The target was subunit III of the cbb3-type cytochrome c oxidase from Rhodobacterales.

Target sequence: MRYALALLLPSLLAAQGLAQDIDSSDPTLISFGEQVYADACRTCHGAEALGGNGPDIQGALPGDVKTAIRGTDQMPPVELSAGAPEAVAAYLMSLNPKVADIRLRLEAAKRN

Starting nanobody, numbered sequentially rather than by an antibody scheme: QVQLVESGGGVVQPGRSLRLSCAASGFTLSSSNIGWYRQAPGKQRELVARISSLEGTINYADSVKGRFTISRDNSKNTMYLQMNSLKPEDTAVYYCAADTDPLFSLFRQHWGQGTQVTVSS

Structure prediction before any mutation:
């Protein structure tokens, strides 16, 4: 019997946290996100997410991307495969780490 | 309410200069992500130049680097685009834009009405 259930509870939370709260510094995830961005987002949001027909979205978090791709009043729905929204967010966070960090702290404060 | 009003457009010969102005009201430019975008007929709107509010980073489109300069006068709440060595391919409607609350991720830019710049012989 594996006693690691108590350690697995922290590890399971860490693993679920890692699946929900991505490792935005992972270069492989960022590179995948950049490719998805180029294929699905760049036409409207421009090179390096600096804006174009759609707004500058540098520093967007995973929740921002997941909400936006369901469609908004100004953006049609965008279909992405599982894991792709998180990859796009990692890329966008890498483009503006200071904004992303501040916004992550604001989201954490809301959980209090 | 938030307003952005561009001015300074016109018709000029190649090689000449223009200075565009964007007067902002209802918000403070210094706390916003701000920029100039342009749209030629039949083309998508593209970045020309922008200033990030937090880092102060300035980005230019490759096609305008070395010729255009973005700047801001906070005392007048006004943004400028100095356009030197104008070329026919710079012909477009130029828009100023601002994201007035970038930290809360509204992702809704405010746009001016645009000013026409035409570069032709």

Every structure and binding outcome here was predicted, and none was measured.

## Variant 1: E55D/Q109K

With E55D/Q109K present, the binder's predicted hold on the target stayed about the same. In CDR2, D55 kept the glutamate's hydrogen bond to target N96 and added packing against K98 and V99. In CDR3, K109 still lay against target P55 and gained hydrogen bonds with G54 and Q74. The binder's framework lost hydrogen bonds at Y37 and R45, perhaps cancelling those gains. The starting sequence remained the working design.

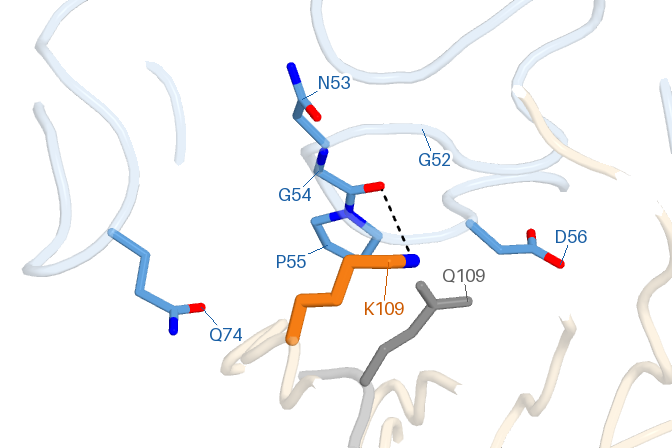
Q109K beside target G54, P55 and Q74, with the old side chain gray, the new one orange and target residues blue. Here and below, any dashes link polar atoms that lie close in one sampled model; some don't hold up in repeat predictions, and the text doesn't count them.

## Variant 2: L103Y/S105N

Predicted binding after L103Y/S105N was worse than that of the working design. In CDR3, L103 had packed against target I102 and hydrogen-bonded through its backbone to target R103, which S105 only grazed. The variant could not be placed reliably, so crowding by the larger side chains was only a possible cause.

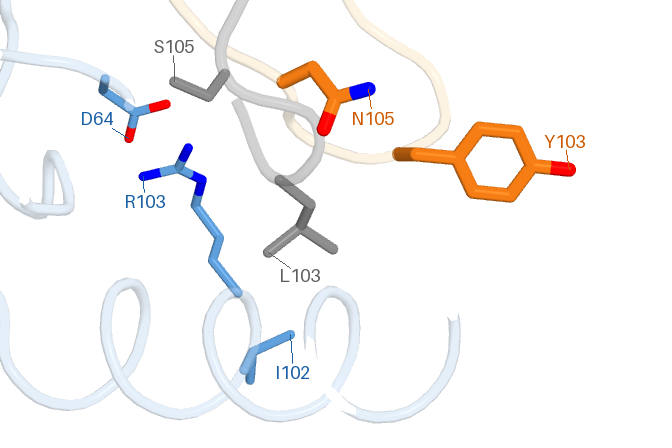
L103Y/S105N laid onto the working design's pose, near target D64, I102 and R103.

## Variant 3: R50M/L54F

The modeled effect of R50M/L54F on binding was strongly detrimental. In CDR2, R50 had formed a salt bridge with target D56 and rested against target L50, while binder L54 touched target V99. Methionine cannot supply that positive charge, a plausible cost, although no dependable structure emerged and the bulkier F54 may have contributed.

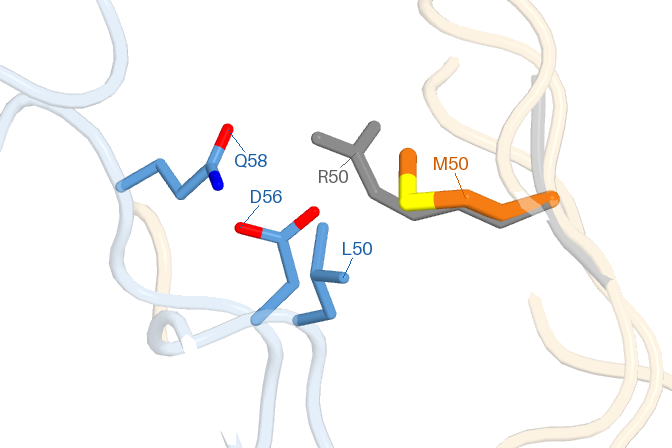
R50M superimposed on the earlier pose, with target L50, D56 and Q58.

## Variant 4: E55H/S105Q

Were E55H/S105Q adopted, the target was expected to be held far more weakly. Histidine replaced the acidic group that had hydrogen-bonded to target N96, and glutamine lengthened a side chain at the edge of target R103. Either could have disturbed the fit, but the new contacts were too uncertain to tell.

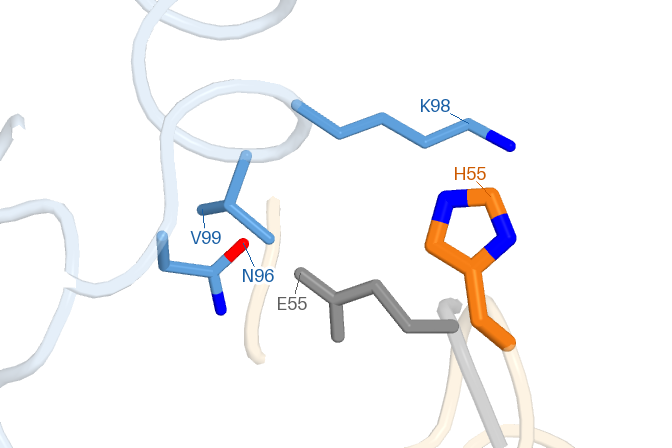
E55H laid onto the earlier pose, beside target N96, K98 and V99.

## Variant 5: S52F/F107L

Modeling suggested that, upon S52F/F107L, the binder lost much of its affinity. S52 in CDR2 had made no consistent contact, whereas F107 in CDR3 had nestled against target I57, A60 and D64. Leucine is hydrophobic too, but may have covered that patch less well than a flat ring. With no reliable pose, the added bulk at position 52 also remained a suspect.

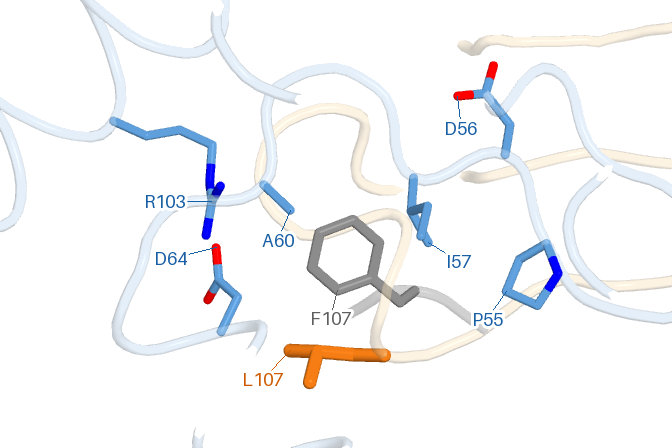
F107L overlaid on the earlier pose, among target I57, A60 and D64.

## Variant 6: E55D/F107V

With E55D/F107V in place, the binder's hold was predicted to loosen. The complex was too uncertain to show whether D55 kept the bond to target N96. Since aspartate had been tolerated in variant 1, the likelier cause was valine, which is short and branched and may not have spanned target I57, A60 and D64.

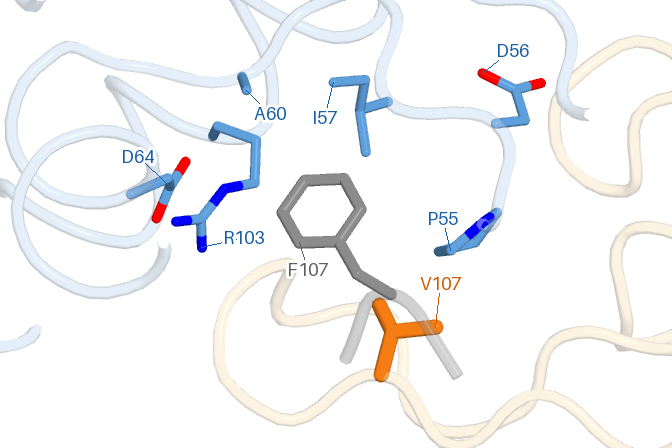
F107V with target I57, A60, D64 and R103.

## Variant 7: P102L/S105D

After P102L/S105D, computed binding fell below that of the working design. Both original CDR3 residues had only brushed target R103, and the variant had no clear placement, so contacts did not explain the loss. Removing proline's constraint or adding a charge may have altered the loop.

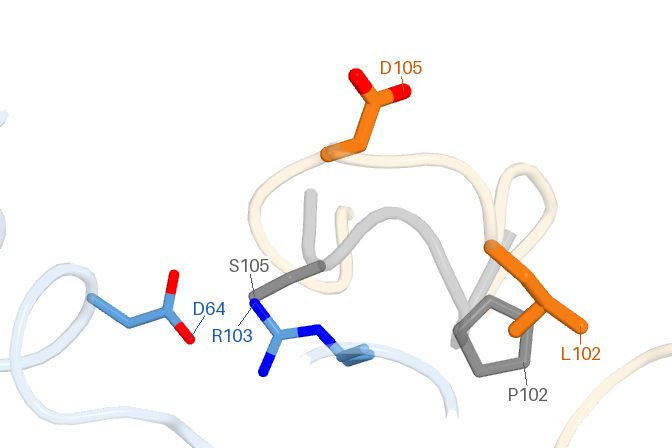
P102L/S105D laid onto the earlier pose, next to target D64 and R103.

## Variant 8: N33G/R108I

The predicted effect of N33G/R108I was roughly neutral. In CDR1, glycine gave up a faint contact with target D56. In CDR3, isoleucine lost the arginine's salt bridge to target D73 and merely skimmed P55. Elsewhere, binder Q44 gained packing against target N53, as did binder L106 against target R103. The bridge therefore seemed dispensable, or at least replaceable. Neither edit was kept.

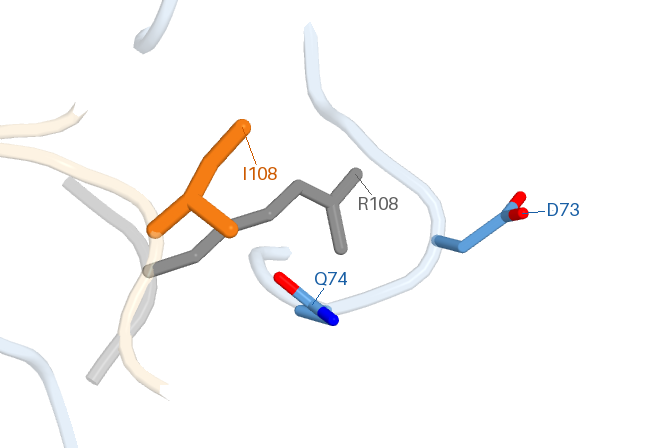
R108I beside target D73 and Q74.

## Variant 9: F107Y/R108Y

Adopting F107Y/R108Y was predicted to leave the target more weakly held. The edits added a hydroxyl to the ring lying against target I57 and A60, and removed the charge paired with D73. No trustworthy pose resulted. Because that charge had been expendable in variant 8, the hydroxyl or the new ring at position 108 seemed the likelier problem.

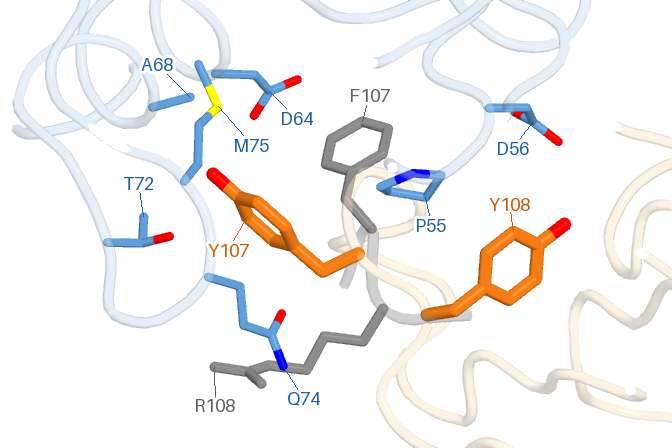
F107Y/R108Y among target P55, D64, A68, T72 and Q74.

## Variant 10: F104W/F107Y

Upon F104W/F107Y, the binder lost affinity in the model. Its F104 had leaned on L106 in a target helix, and F107 on the patch around target I57. Both replacements stayed aromatic while adding size and a polar group. Their contacts were unresolved, but aromatic character alone appeared insufficient.

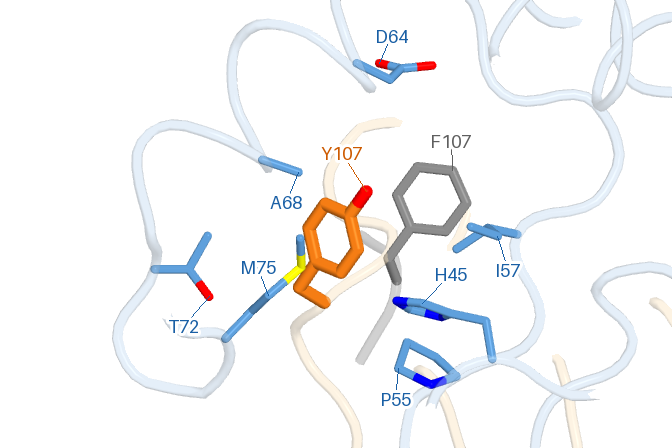
F107Y surrounded by target H45, P55, I57, D64 and M75.

## Variant 11: L54F/L103Q

With L54F/L103Q present, the computed grip on the target loosened. The binder's leucines had met target V99 and I102, respectively, along a hydrophobic stretch of helix. A rigid ring and a polar amide may have suited that surface less well, though no firm pose was available to check.

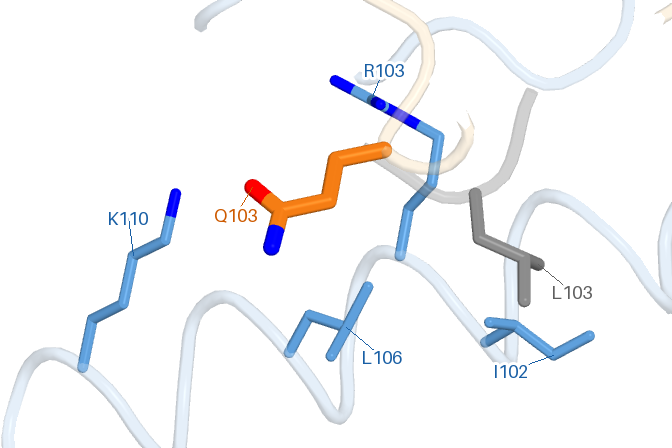
L103Q near target I102, R103, L106 and K110.

## Variant 12: L103Y/F107Y

Binding after L103Y/F107Y was predicted to be poorer than the working design's. Tyrosines replaced nonpolar side chains at target I102 and at the I57 patch, and the binder's placement became uncertain. Each edit had already appeared in a weaker variant, but always with a partner, so their separate costs stayed unknown.

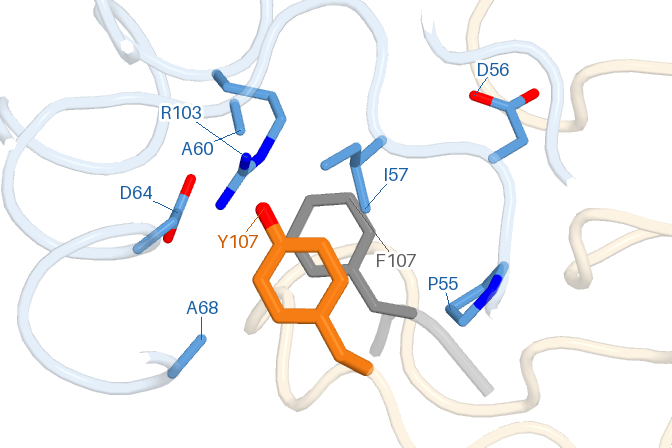
F107Y near target I57, A60, D64 and A68.

## Variant 13: F104S/S105G

The computed effect of F104S/S105G on binding was favorable. S104 gave up the phenylalanine's packing against target L106 and only grazed target R103, while G105 lightly touched target D64 and R103.

The gains appeared nearby. Binder L103 now packed against target R103 along with I102 and L106, and Q109 hydrogen-bonded to the backbone of target D56, although binder L54 lost contact with V99. Smaller residues and glycine's flexibility may have let CDR3 settle more comfortably. Both edits entered the working design.

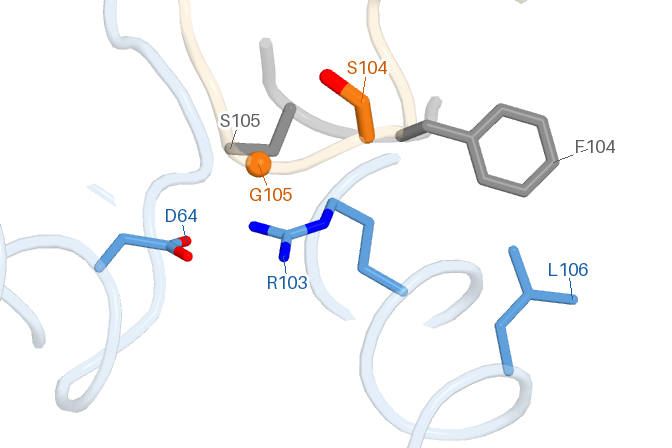
F104S/S105G with target D64, R103 and L106.

## Variant 14: G105N/F107L

Were G105N/F107L adopted, the target was predicted to be held much more weakly than by the new working design. N105 only brushed target R103, and L107 kept none of the ring's steady contacts with I57, A60 and D64. Binder R45 also lost hydrogen bonds to the backbone of target G52 and N53. New bonds from binder E55 and P102 apparently could not compensate, strengthening the case for phenylalanine at 107.

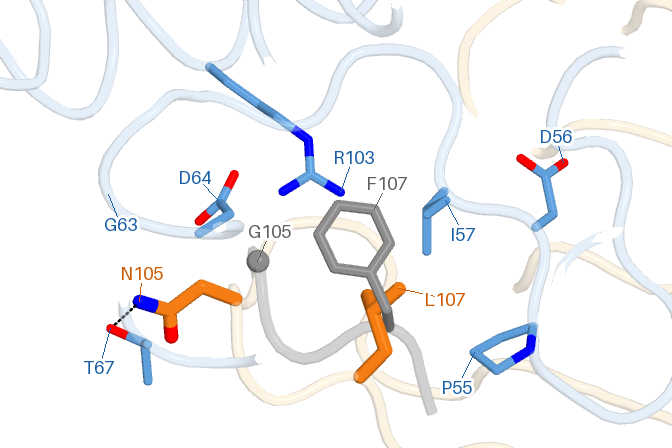
G105N/F107L near target I57, G63, D64, T67 and R103.

## Variant 15: L103H/S104Y

Modeling indicated that L103H/S104Y cost the binder a great deal of affinity. H103 lost the leucine's packing along the target helix and its backbone hydrogen bond to target R103. Y104 reached target L106, as the original phenylalanine had, and binder F107 and Q109 gained contacts, but R45 lost hydrogen bonds to target G52 and N53. Restoring a ring at 104 seemed a poor trade for those losses.

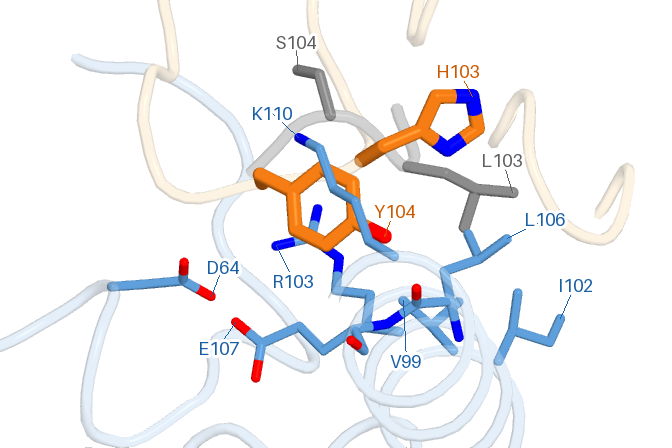
L103H/S104Y alongside target I102, R103, L106 and E107.

## Variant 16: P102I/L103G

With P102I/L103G in place, the binder's predicted hold loosened sharply. Glycine removed the side chain that had lain against target I102, R103 and L106, while isoleucine replaced a proline at the fringe of the interface. Lost packing and a floppier CDR3 were both plausible causes, but the variant yielded no convincing arrangement.

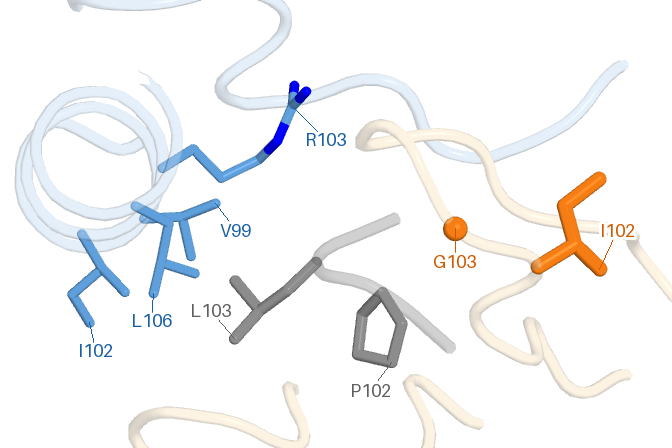
P102I/L103G laid onto the working design's pose, with target V99, I102, R103 and L106.

## Variant 17: E55D/L103R

Predicted binding after E55D/L103R was far better than that of the working design. There, E55 had only packed against target K98. The shorter D55 hydrogen-bonded to N96 and packed against both K98 and V99, suggesting a better reach for the same charge.

The binder's new R103 kept contact with target L106, presumably through its long aliphatic stem, but lost the leucine's other contacts. The target's own R103 instead met binder F107 and hydrogen-bonded to the backbone of P102. Binder L54 regained target V99, while R45 and Q109 lost bonds to the target's backbone.

Both edits were carried forward. Neither could take sole credit, particularly as D55 had made the same contacts in variant 1 without a net gain.

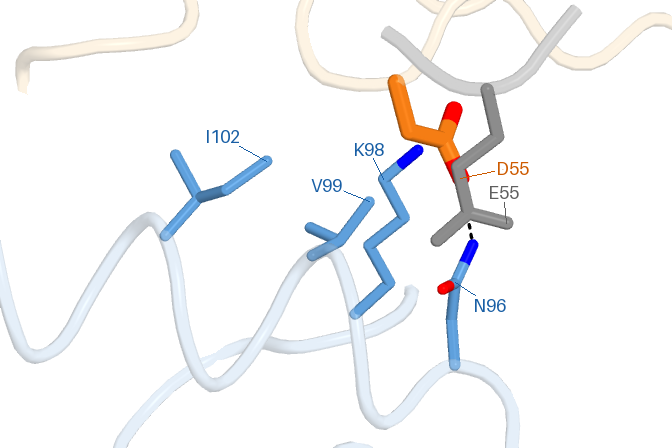
E55D beside target N96, K98, V99 and I102.

## Variant 18: R50K/Q109Y

The modeled effect of R50K/Q109Y on binding was detrimental. K50 preserved the salt bridge to target D56 but lost the arginine's hydrogen bond to Q58 and its packing against target L50. Y109 stayed on target P55 without the backbone hydrogen bond to Q74. Binder N59, P102 and F107 also lost contacts, while binder R45 and R103 gained hydrogen bonds. Arginine's broad guanidinium group may have offered more than charge, though the tyrosine could share the blame.

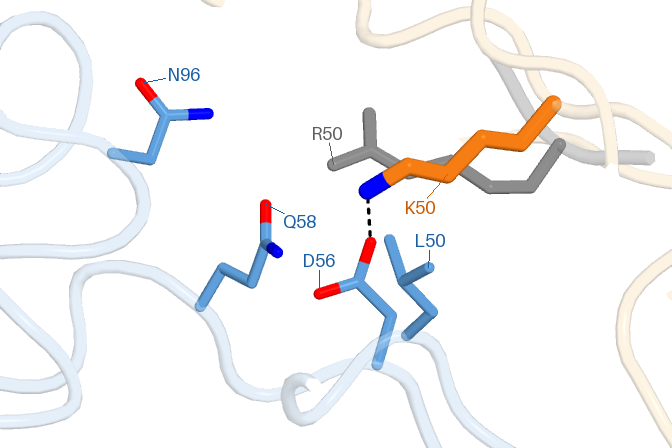
R50K with target L50, D56, Q58 and N96.

## What the predictions favored

The best design was variant 17, which carried E55D/L103R/F104S/S105G and was predicted to bind far better than the starting nanobody.

Final sequence: QVQLVESGGGVVQPGRSLRLSCAASGFTLSSSNIGWYRQAPGKQRELVARISSLDGTINYADSVKGRFTISRDNSKNTMYLQMNSLKPEDTAVYYCAADTDPRSGLFRQHWGQGTQVTVSS

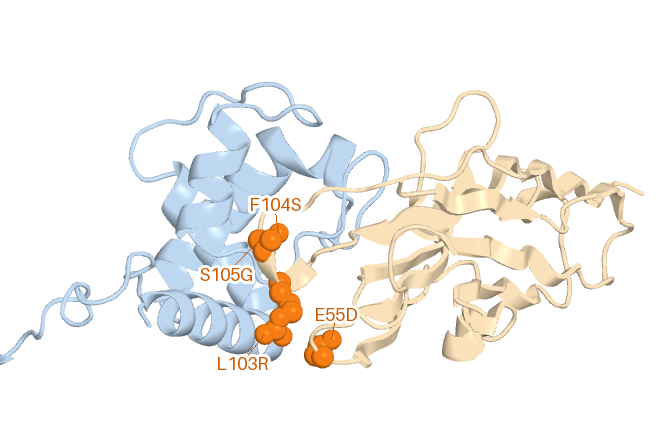
The final complex, with the target pale blue, the binder pale orange and side chains that differ from the start as orange spheres.

In this confidently modeled interface, framework residues Y37, Q44, R45 and L47, helped by N59 in CDR2, held the target loop from L50 to N53. None was edited, so their preferences remained untested.

In CDR2, the predictions favored arginine at 50 for target L50, D56 and Q58, leucine at 54 against V99, and a short acidic side chain at 55 beside N96 and K98. In CDR3, they favored phenylalanine at 107 on target I57, A60 and D64, and glutamine at 109 on P55. Along the target helix, the preferred combination was proline at 102, arginine at 103 reaching target L106, and small residues at 104 and 105. The salt bridge from binder R108 appeared less important.

The predictions argued against leucine, valine or tyrosine at 107, methionine or lysine at 50, phenylalanine at 54, histidine at 55, and extra bulk at 104 or 105. Replacing P102, or putting tyrosine, glutamine, histidine or glycine at 103, also accompanied weaker predicted binding. Since all edits came in pairs, these preferences were inferences, and keeping F107 was the one most often supported.